Engineer: The target is a bacterial Rieske domain-containing protein: MAFARAAKTNEITPGTIREFQVEGKAIALANVGGKFYAINNTCLHRGGPLGQGVMDKNIVTCPWHGWQYDVTTGKISQNPAVGVDCYRVEVRGEDIFVDADSPC

The starting nanobody, numbered sequentially along its chain, is: EVQLVESGGGLVQPGRSLTLSCAASGFVSDSALMGWYRQAPGKQRELVAAIIVDRPGYADSVKGRFTISRDNAKNSIYLQMNSLRPEDTALYYCALQQSDDRYPRGGIKEYWGQGTQVTVSS

Folding the sequences together gives this model.
């Protein structure tokens, strides 16, 4: 699957993360200092929505049980061998495109 | 209180295989993050492999050679170590992290085993 438009850049303020649907997948899009990163929205623990989590730098904390992920890699912060899928992101003008079939 | 017991370590020649086992006693959630770490003398403990639910993950240094698996019925994880190298020599620890679904603010609890020695040498 090729890149699909996920959101506009101004929908995600710096230091925040939000969930979007991209080609039928729930994607969490994070804005870290003006750069955008995309990971699968579903926490590995119990399925909590990462796009509703709290950001600290590049780390999102799942709102359900507090599992933490590095949004730049999708990996669990304390155990980086395992994580959620991450996806390639391109900013084209004011639009954010995500290729949900390509790992970041 | 969760207790973890590793087994299966030993002395093997380079290129050979070993299987490590880690059995957990006490309550283990089916969503617990379980994994293997190793520590060689004079070095920091490093992650080797981990598994949560049905998703395994590996350190780059062991990808393609090691396989982690989990048997929920036995509360156990295993590490199949193929093509062993002298650099794999270390004390291997089992670890478990889990949270209590009833207490989201209770945090994530971490448990460690005592370790099993793997020595890869001619």
């Amino acid at each position: 699957m090729a890149f699909a438009r996920a959101a506009k850049t101004n929908e995600i303020t710096p230091g925040t993360i939000r969930e979007f649907q991209v080609e039928g997948k729930a994607i969490a899009l994070a804005n870290v200092g003006g750069k955008f990163y995309a990971i699968n929205n579903t926490c590995l623990h119990r399925g909590g929505p990462l796009g509703q989590g709290v950001m600290d730098k590049n780390i999102v904390t799942c709102p359900w049980h507090g599992w933490q992920y590095d949004v730049t890699t999708g990996k669990i912060s304390q155990n980086p061998a395992v994580g959620v899928d991450c996806y390639r992101v391109e900013v084209r003008g004011e639009d954010i495109f995500v290729d949900a079939d390509s790992p970041c | 209180e969760v207790q973890l017991v590793e087994s299966g370590g030993g002395l093997v020649q380079p290129g050979r295989s070993l299987t490590l086992s880690c059995a957990a006693s006490g309550f283990v959630s089916d969503s617990a993050l379980m994994g293997w770490y190793r520590q060689a003398p004079g070095k920091q403990r490093e992650l080797v492999a981990a598994i949560i639910v049905d998703r395994p993950g590996y350190a780059d240094s062991v990808k393609g050679r090691f396989t982690i698996s989990r048997d929920n019925a036995k509360n156990s994880i295993y590490l199949q170590m193929n093509s062993l190298r002298p650099e794999d020599t270390a004390l291997y620890y089992c670890a478990l992290q889990q949270s209590d679904d009833r207490y989201p603010r209770g945090g994530i609890k971490e448990y460690w085993g005592q370790g099993t020695q793997v020595t890869v040498s001619s």

Analyst: Every structure and outcome here is a computed prediction, with nothing measured in an assay.

Engineer: What does S29D/S99N do in the binder?

Analyst: It is predicted to strengthen binding and becomes the baseline, the design that subsequent candidates build on. In CDR1, D29 turns serine's hydrogen bond to target R46 into a salt bridge, although binder D101 loses its own bridge to that arginine. In CDR3, N99 keeps the hydrogen bonds to target H45 and W67, and its longer side chain also rests against H65 and bonds to its backbone. Either substitution could account for the gain.

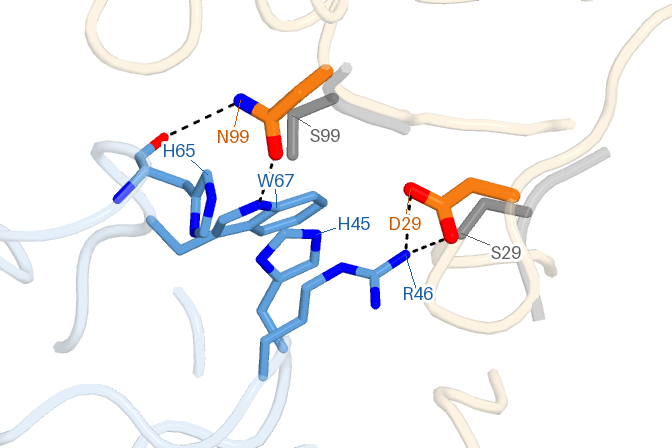
S99N and S29D are shown with target H45, R46, H65 and W67, with old side chains gray, new ones orange and target residues blue. Throughout, dashed lines are the polar contacts of just the one model drawn; the text follows the consensus of the predictions, so the two can differ.

Engineer: How about S31G/V53L?

Analyst: That scores far below the baseline. Binder S31 in CDR1 packs against and hydrogen-bonds to target H45 and R46, while V53 in CDR2 only grazes L44 and H45. The candidate has no reliable placement on the target, so its contacts cannot explain the loss.

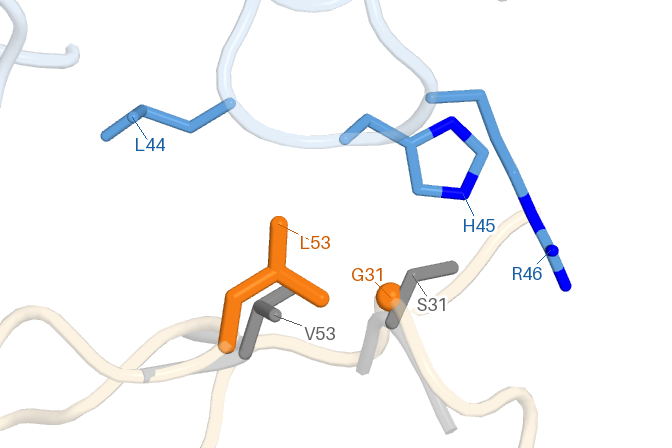
S31G and V53L are shown beside target L44, H45 and R46.

Engineer: And S31I/R55S/P56A/I108L?

Analyst: It is strongly disfavored by the calculation, and its binding orientation is uncertain. Binder R55 in CDR2 lies against target L44 and V82, bonds to the G83 backbone and forms a salt bridge with D85. Serine lacks both the reach and the charge for that, a plausible cost, though the other substitutions may contribute.

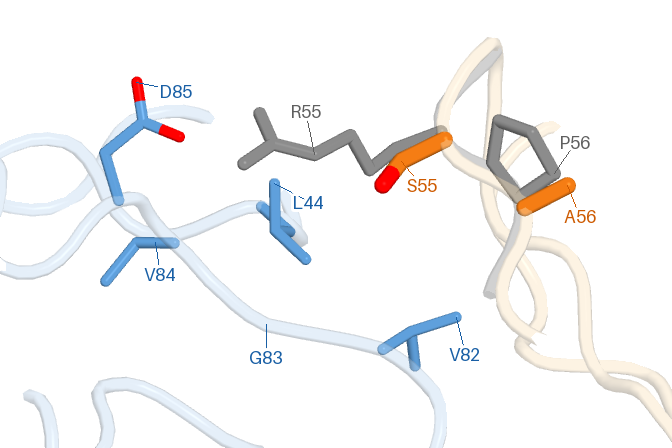
R55S and P56A appear with target L44, V82, G83, V84 and D85.

Engineer: What happens with S31G/A32S/L33I/V53N?

Analyst: This is a predicted gain, and all four carry forward. Binder G31 gives up serine's hydrogen bonds, S32 has no stable target contact, and N53 just brushes target L44. I33 packs against target W67, I76 and N79, as leucine does.

Elsewhere, binder D29 gains a hydrogen bond to target H45, and binder Q97 bonds to target N79 and the Q78 backbone. Binder Y37, I52 and R55 lose contacts with target N79, H45 and V82, respectively. The benefit may come from the loops settling differently, but no single substitution can be credited.

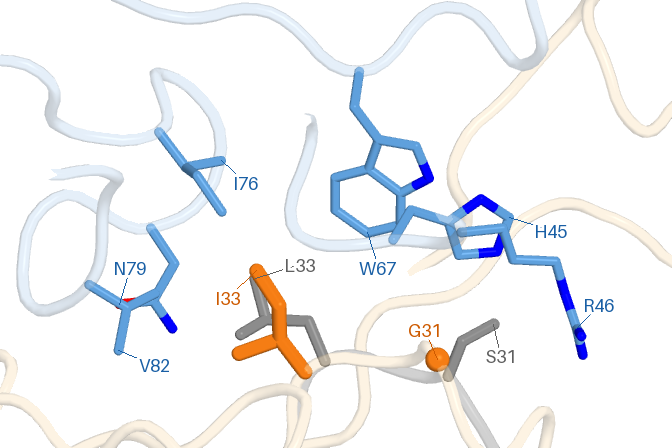
L33I and S31G are shown among target H45, R46, W67, I76, N79 and V82.

Engineer: What does I33T do on its own?

Analyst: It is predicted to weaken binding greatly. Threonine still meets target W67 and N79 but loses I76, and binder Q97 loses its bond to the target Q78 backbone. A smaller, more polar side chain probably fills this largely hydrophobic patch poorly.

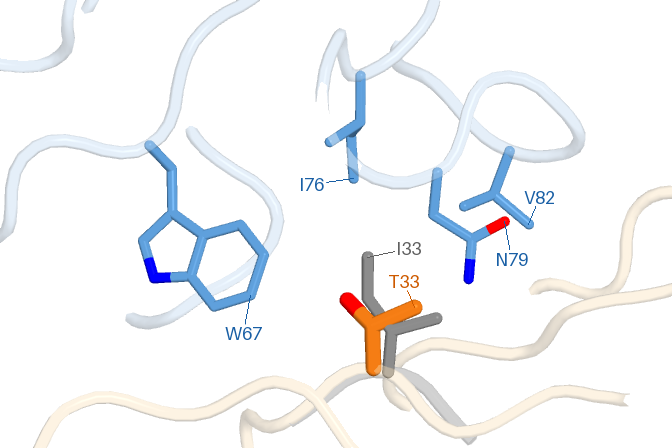
I33T is shown with target W67, I76, N79 and V82.

Engineer: How does D30I/P56L fare?

Analyst: It scores below the baseline. Isoleucine in CDR1 cannot keep aspartate's salt bridge with target R46, and L56 in CDR2 only skims target A81 and V82. The missing charge pair is the likelier cause.

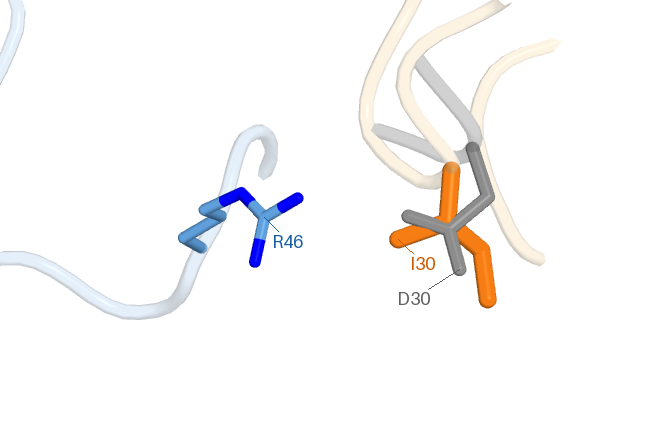
D30I appears beside target R46.

Engineer: And G31Y/N53L?

Analyst: A large predicted loss. Tyrosine adds packing against target H45 and R46, but L53 loses the faint contact with target L44, and binder I108 no longer rests on target Q78. Added contact at one position need not improve the whole interface, and these changes do not clearly explain so large a drop.

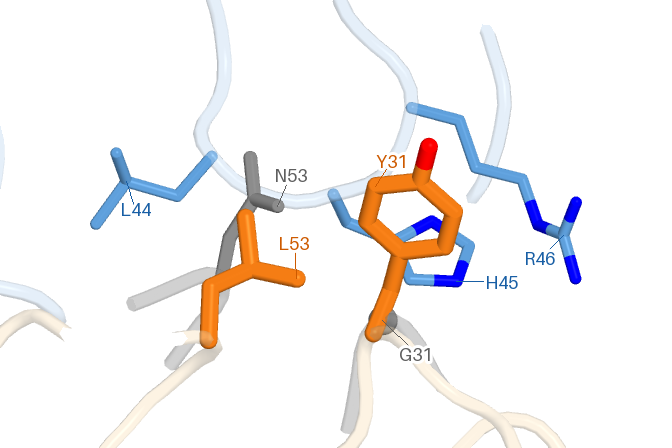
G31Y and N53L are shown with target L44, H45 and R46.

Engineer: What about R55Y/P56F/G57M/Y58W in CDR2?

Analyst: The calculation strongly disfavors it and finds no dependable pose. Tyrosine cannot reproduce the salt bridge from binder R55 to target D85. The other positions barely reach target A81 or V82 in the baseline, and enlarging them all may distort the loop.

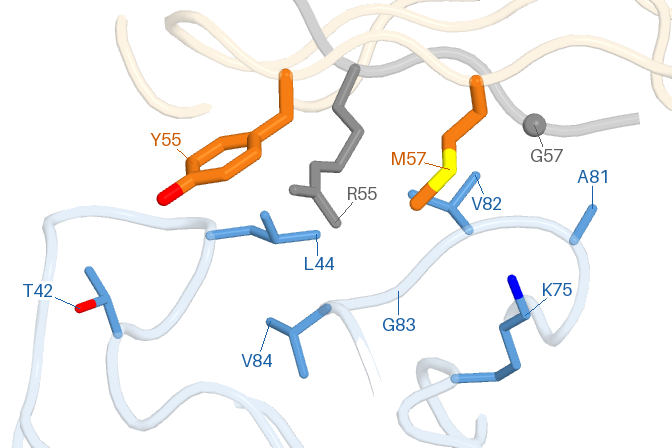
R55Y and G57M are shown near target residues including L44, A81, V82 and G83.

Engineer: How does D29A/I33V/I51Y/R105Y compare?

Analyst: It scores far lower, with no trustworthy arrangement of the complex. Alanine removes the carboxylate that engages target H45 and R46, and valine shortens the side chain against W67, I76 and N79. Both could hurt, but their effects cannot be separated from those at binder I51, which grazes target V82, and binder R105, which has no steady contact.

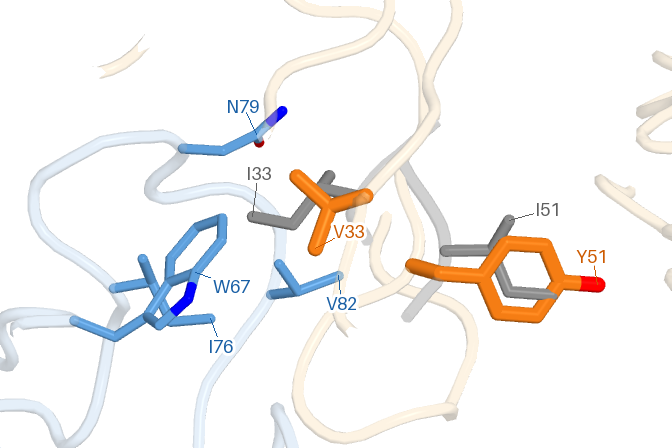
I33V and I51Y, laid onto the baseline's pose, are shown with target W67, I76, N79 and V82.

Engineer: What does E110T do in CDR3?

Analyst: It is favored by the calculation and joins the baseline. Glutamate only brushes target Q78, and threonine makes no stable contact. However, binder I52 gains packing against target W67, and binder G107 forms a backbone-to-backbone hydrogen bond with target H65. The effect seems indirect, perhaps through how CDR3 sits.

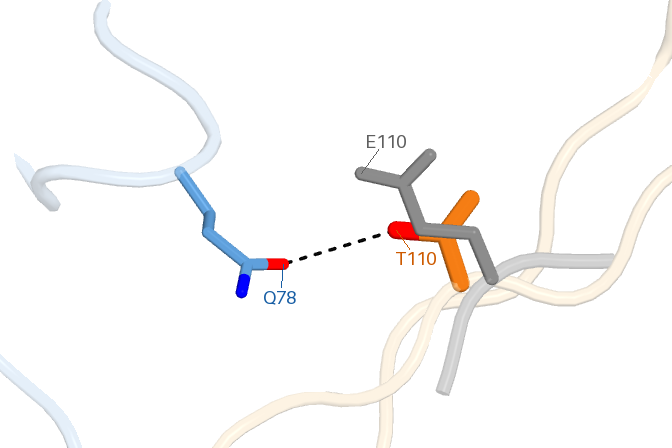
E110T is shown near target Q78.

Engineer: And D29Y/R55Y/P56I/N99T?

Analyst: Binding is predicted to weaken sharply. The tyrosines forfeit salt bridges to target R46 and D85, plus hydrogen bonds to H45 and the G83 backbone. Binder T99 keeps the bond to target W67 but loses the one to the H65 backbone, and binder I33 slips off target I76. New contacts from binder D30 and D101 to target R46 apparently cannot compensate.

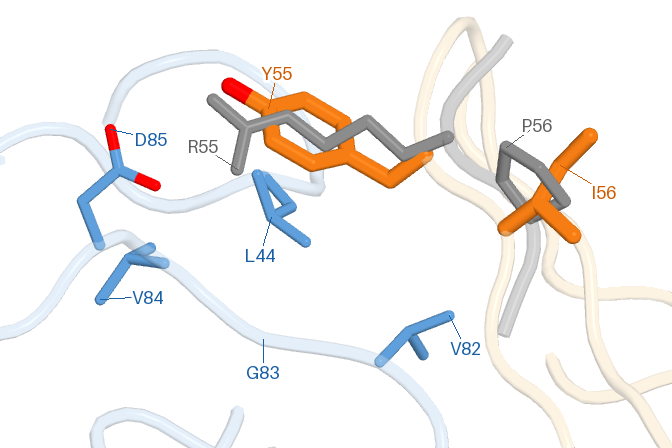
R55Y and P56I appear with target L44, V82, G83, V84 and D85.

Engineer: What about N53M alone?

Analyst: That is a predicted loss. In the current baseline, binder N53 hydrogen-bonds to the target L44 backbone, whereas methionine merely skims L44 and H45. The contacts of binder I52 with target W67 and binder G107 with target H65 also disappear. An exposed backbone group seems better served by a polar amide than by a hydrophobic side chain.

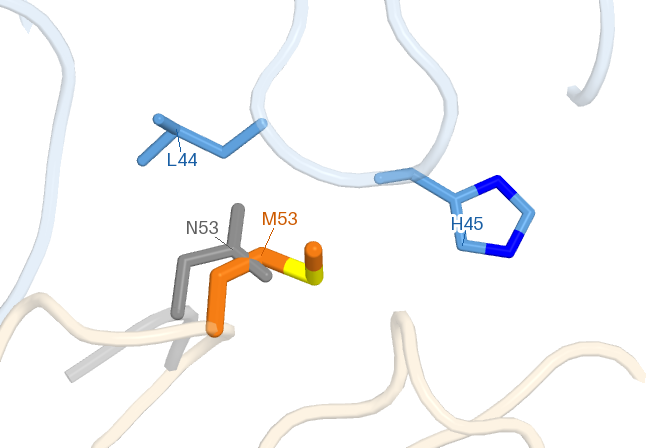
N53M is shown beside target L44 and H45.

Engineer: How does I51V/G57V/Y58R/I108F do?

Analyst: It scores far below the baseline and cannot be placed with confidence. Binder I108 in CDR3 packs against target W67 and Q78, and its backbone bonds to Q78. A rigid phenyl ring may not fit there, though the CDR2 substitutions, at positions barely reaching target A81 or V82, could also be responsible.

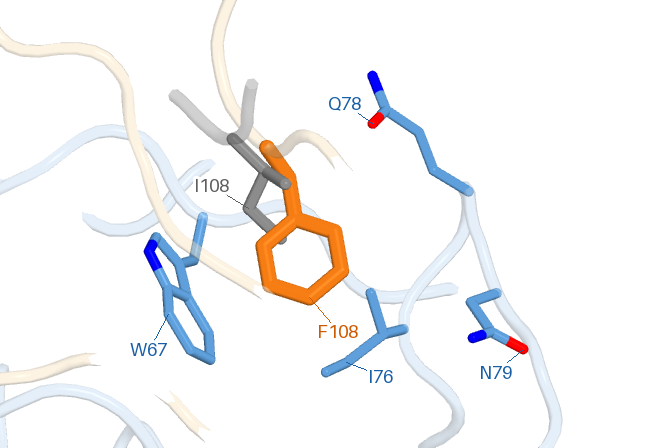
I108F is shown with target W67, I76, Q78 and N79.

Engineer: What happens with G31A/N99S/D101E/G107P?

Analyst: The calculation disfavors it. Binder A31 gains packing against target H45 and R46, binder N53 gains a bond to the target H45 backbone, and position 101 still has no steady contact. But S99 loses the bonds to target H65 and W67, and P107, whose ring restricts the backbone, loses the bond to H65. Those losses probably outweigh the gains.

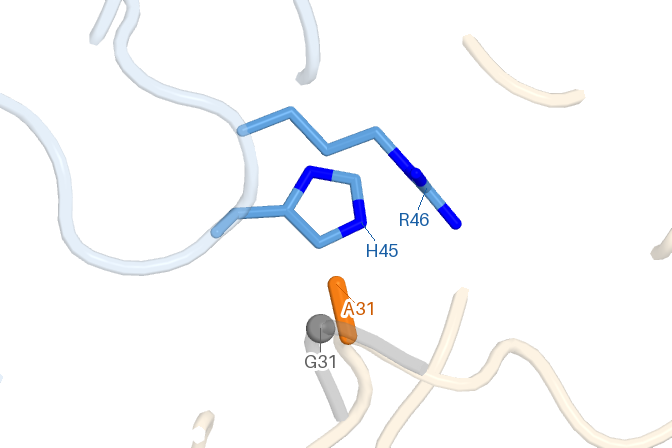
G31A appears beside target H45 and R46.

Engineer: And Q97A in CDR3?

Analyst: The predicted loss is large. Glutamine hydrogen-bonds to target N79 and the Q78 backbone, while alanine only grazes W67. Binder I52 and G107 also lose their contacts with target W67 and H65, respectively, suggesting that this amide helps hold the wider interface in place.

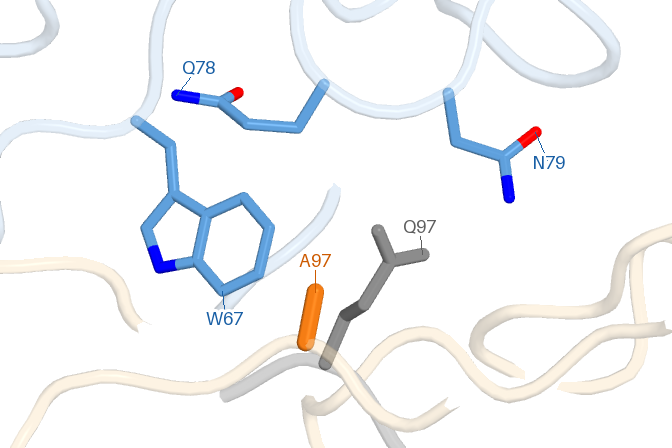
Q97A is shown with target W67, Q78 and N79.

Engineer: What about I33L/N53V, which restores two starting residues?

Analyst: It is predicted to weaken binding considerably. Leucine meets the same target residues as isoleucine, but valine loses the bond to the target L44 backbone. Binder Y37 and R55 regain their earlier contacts, while Q97 and G107 lose bonds to the target backbone and I108 loses packing on target Q78. Positions 33 and 53 evidently matter as a pair, though their shares are unresolved.

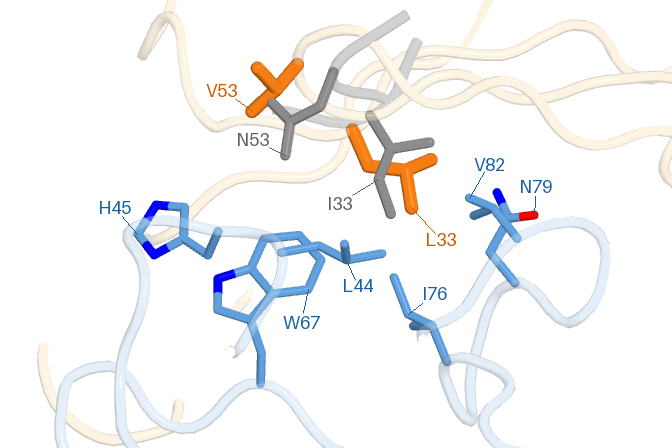
I33L and N53V are shown among target L44, H45, W67, I76, N79 and V82.

Engineer: Which design is best overall?

Analyst: The one carrying S29D/S31G/A32S/L33I/V53N/S99N/E110T, which scores far above the start and has a confidently predicted interface: EVQLVESGGGLVQPGRSLTLSCAASGFVDDGSIMGWYRQAPGKQRELVAAIINDRPGYADSVKGRFTISRDNAKNSIYLQMNSLRPEDTALYYCALQQNDDRYPRGGIKTYWGQGTQVTVSS

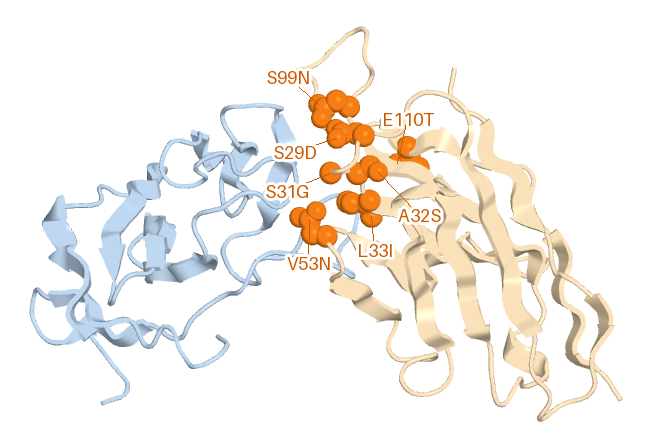
The whole final complex is shown with the target pale blue, the binder pale orange and the side chains that differ from the start as orange spheres.

Engineer: What does this target want from a binder?

Analyst: The predictions favor complementary charges: aspartates at binder positions 29 and 30 for target R46, and arginine at 55 for target D85. They favor aliphatic packing around target W67, supplied by binder I33, I52 and I108, with framework L47 lying against target N79, P80 and A81.

They also favor amides that reach the target's loop backbone: binder N53 to L44, Q97 to Q78 and N99 to H65, with the latter two also bonding to target N79 and W67, respectively. Binder G107 adds a backbone bond, and T110 appears to help indirectly.

The clearest things to avoid in the binder are threonine at 33, a hydrophobic residue at 53 and truncation of Q97. Candidates that remove the charges at 29, 30 or 55, or add bulk at 31 or 57, are also disfavored, though that evidence comes only from combined substitutions.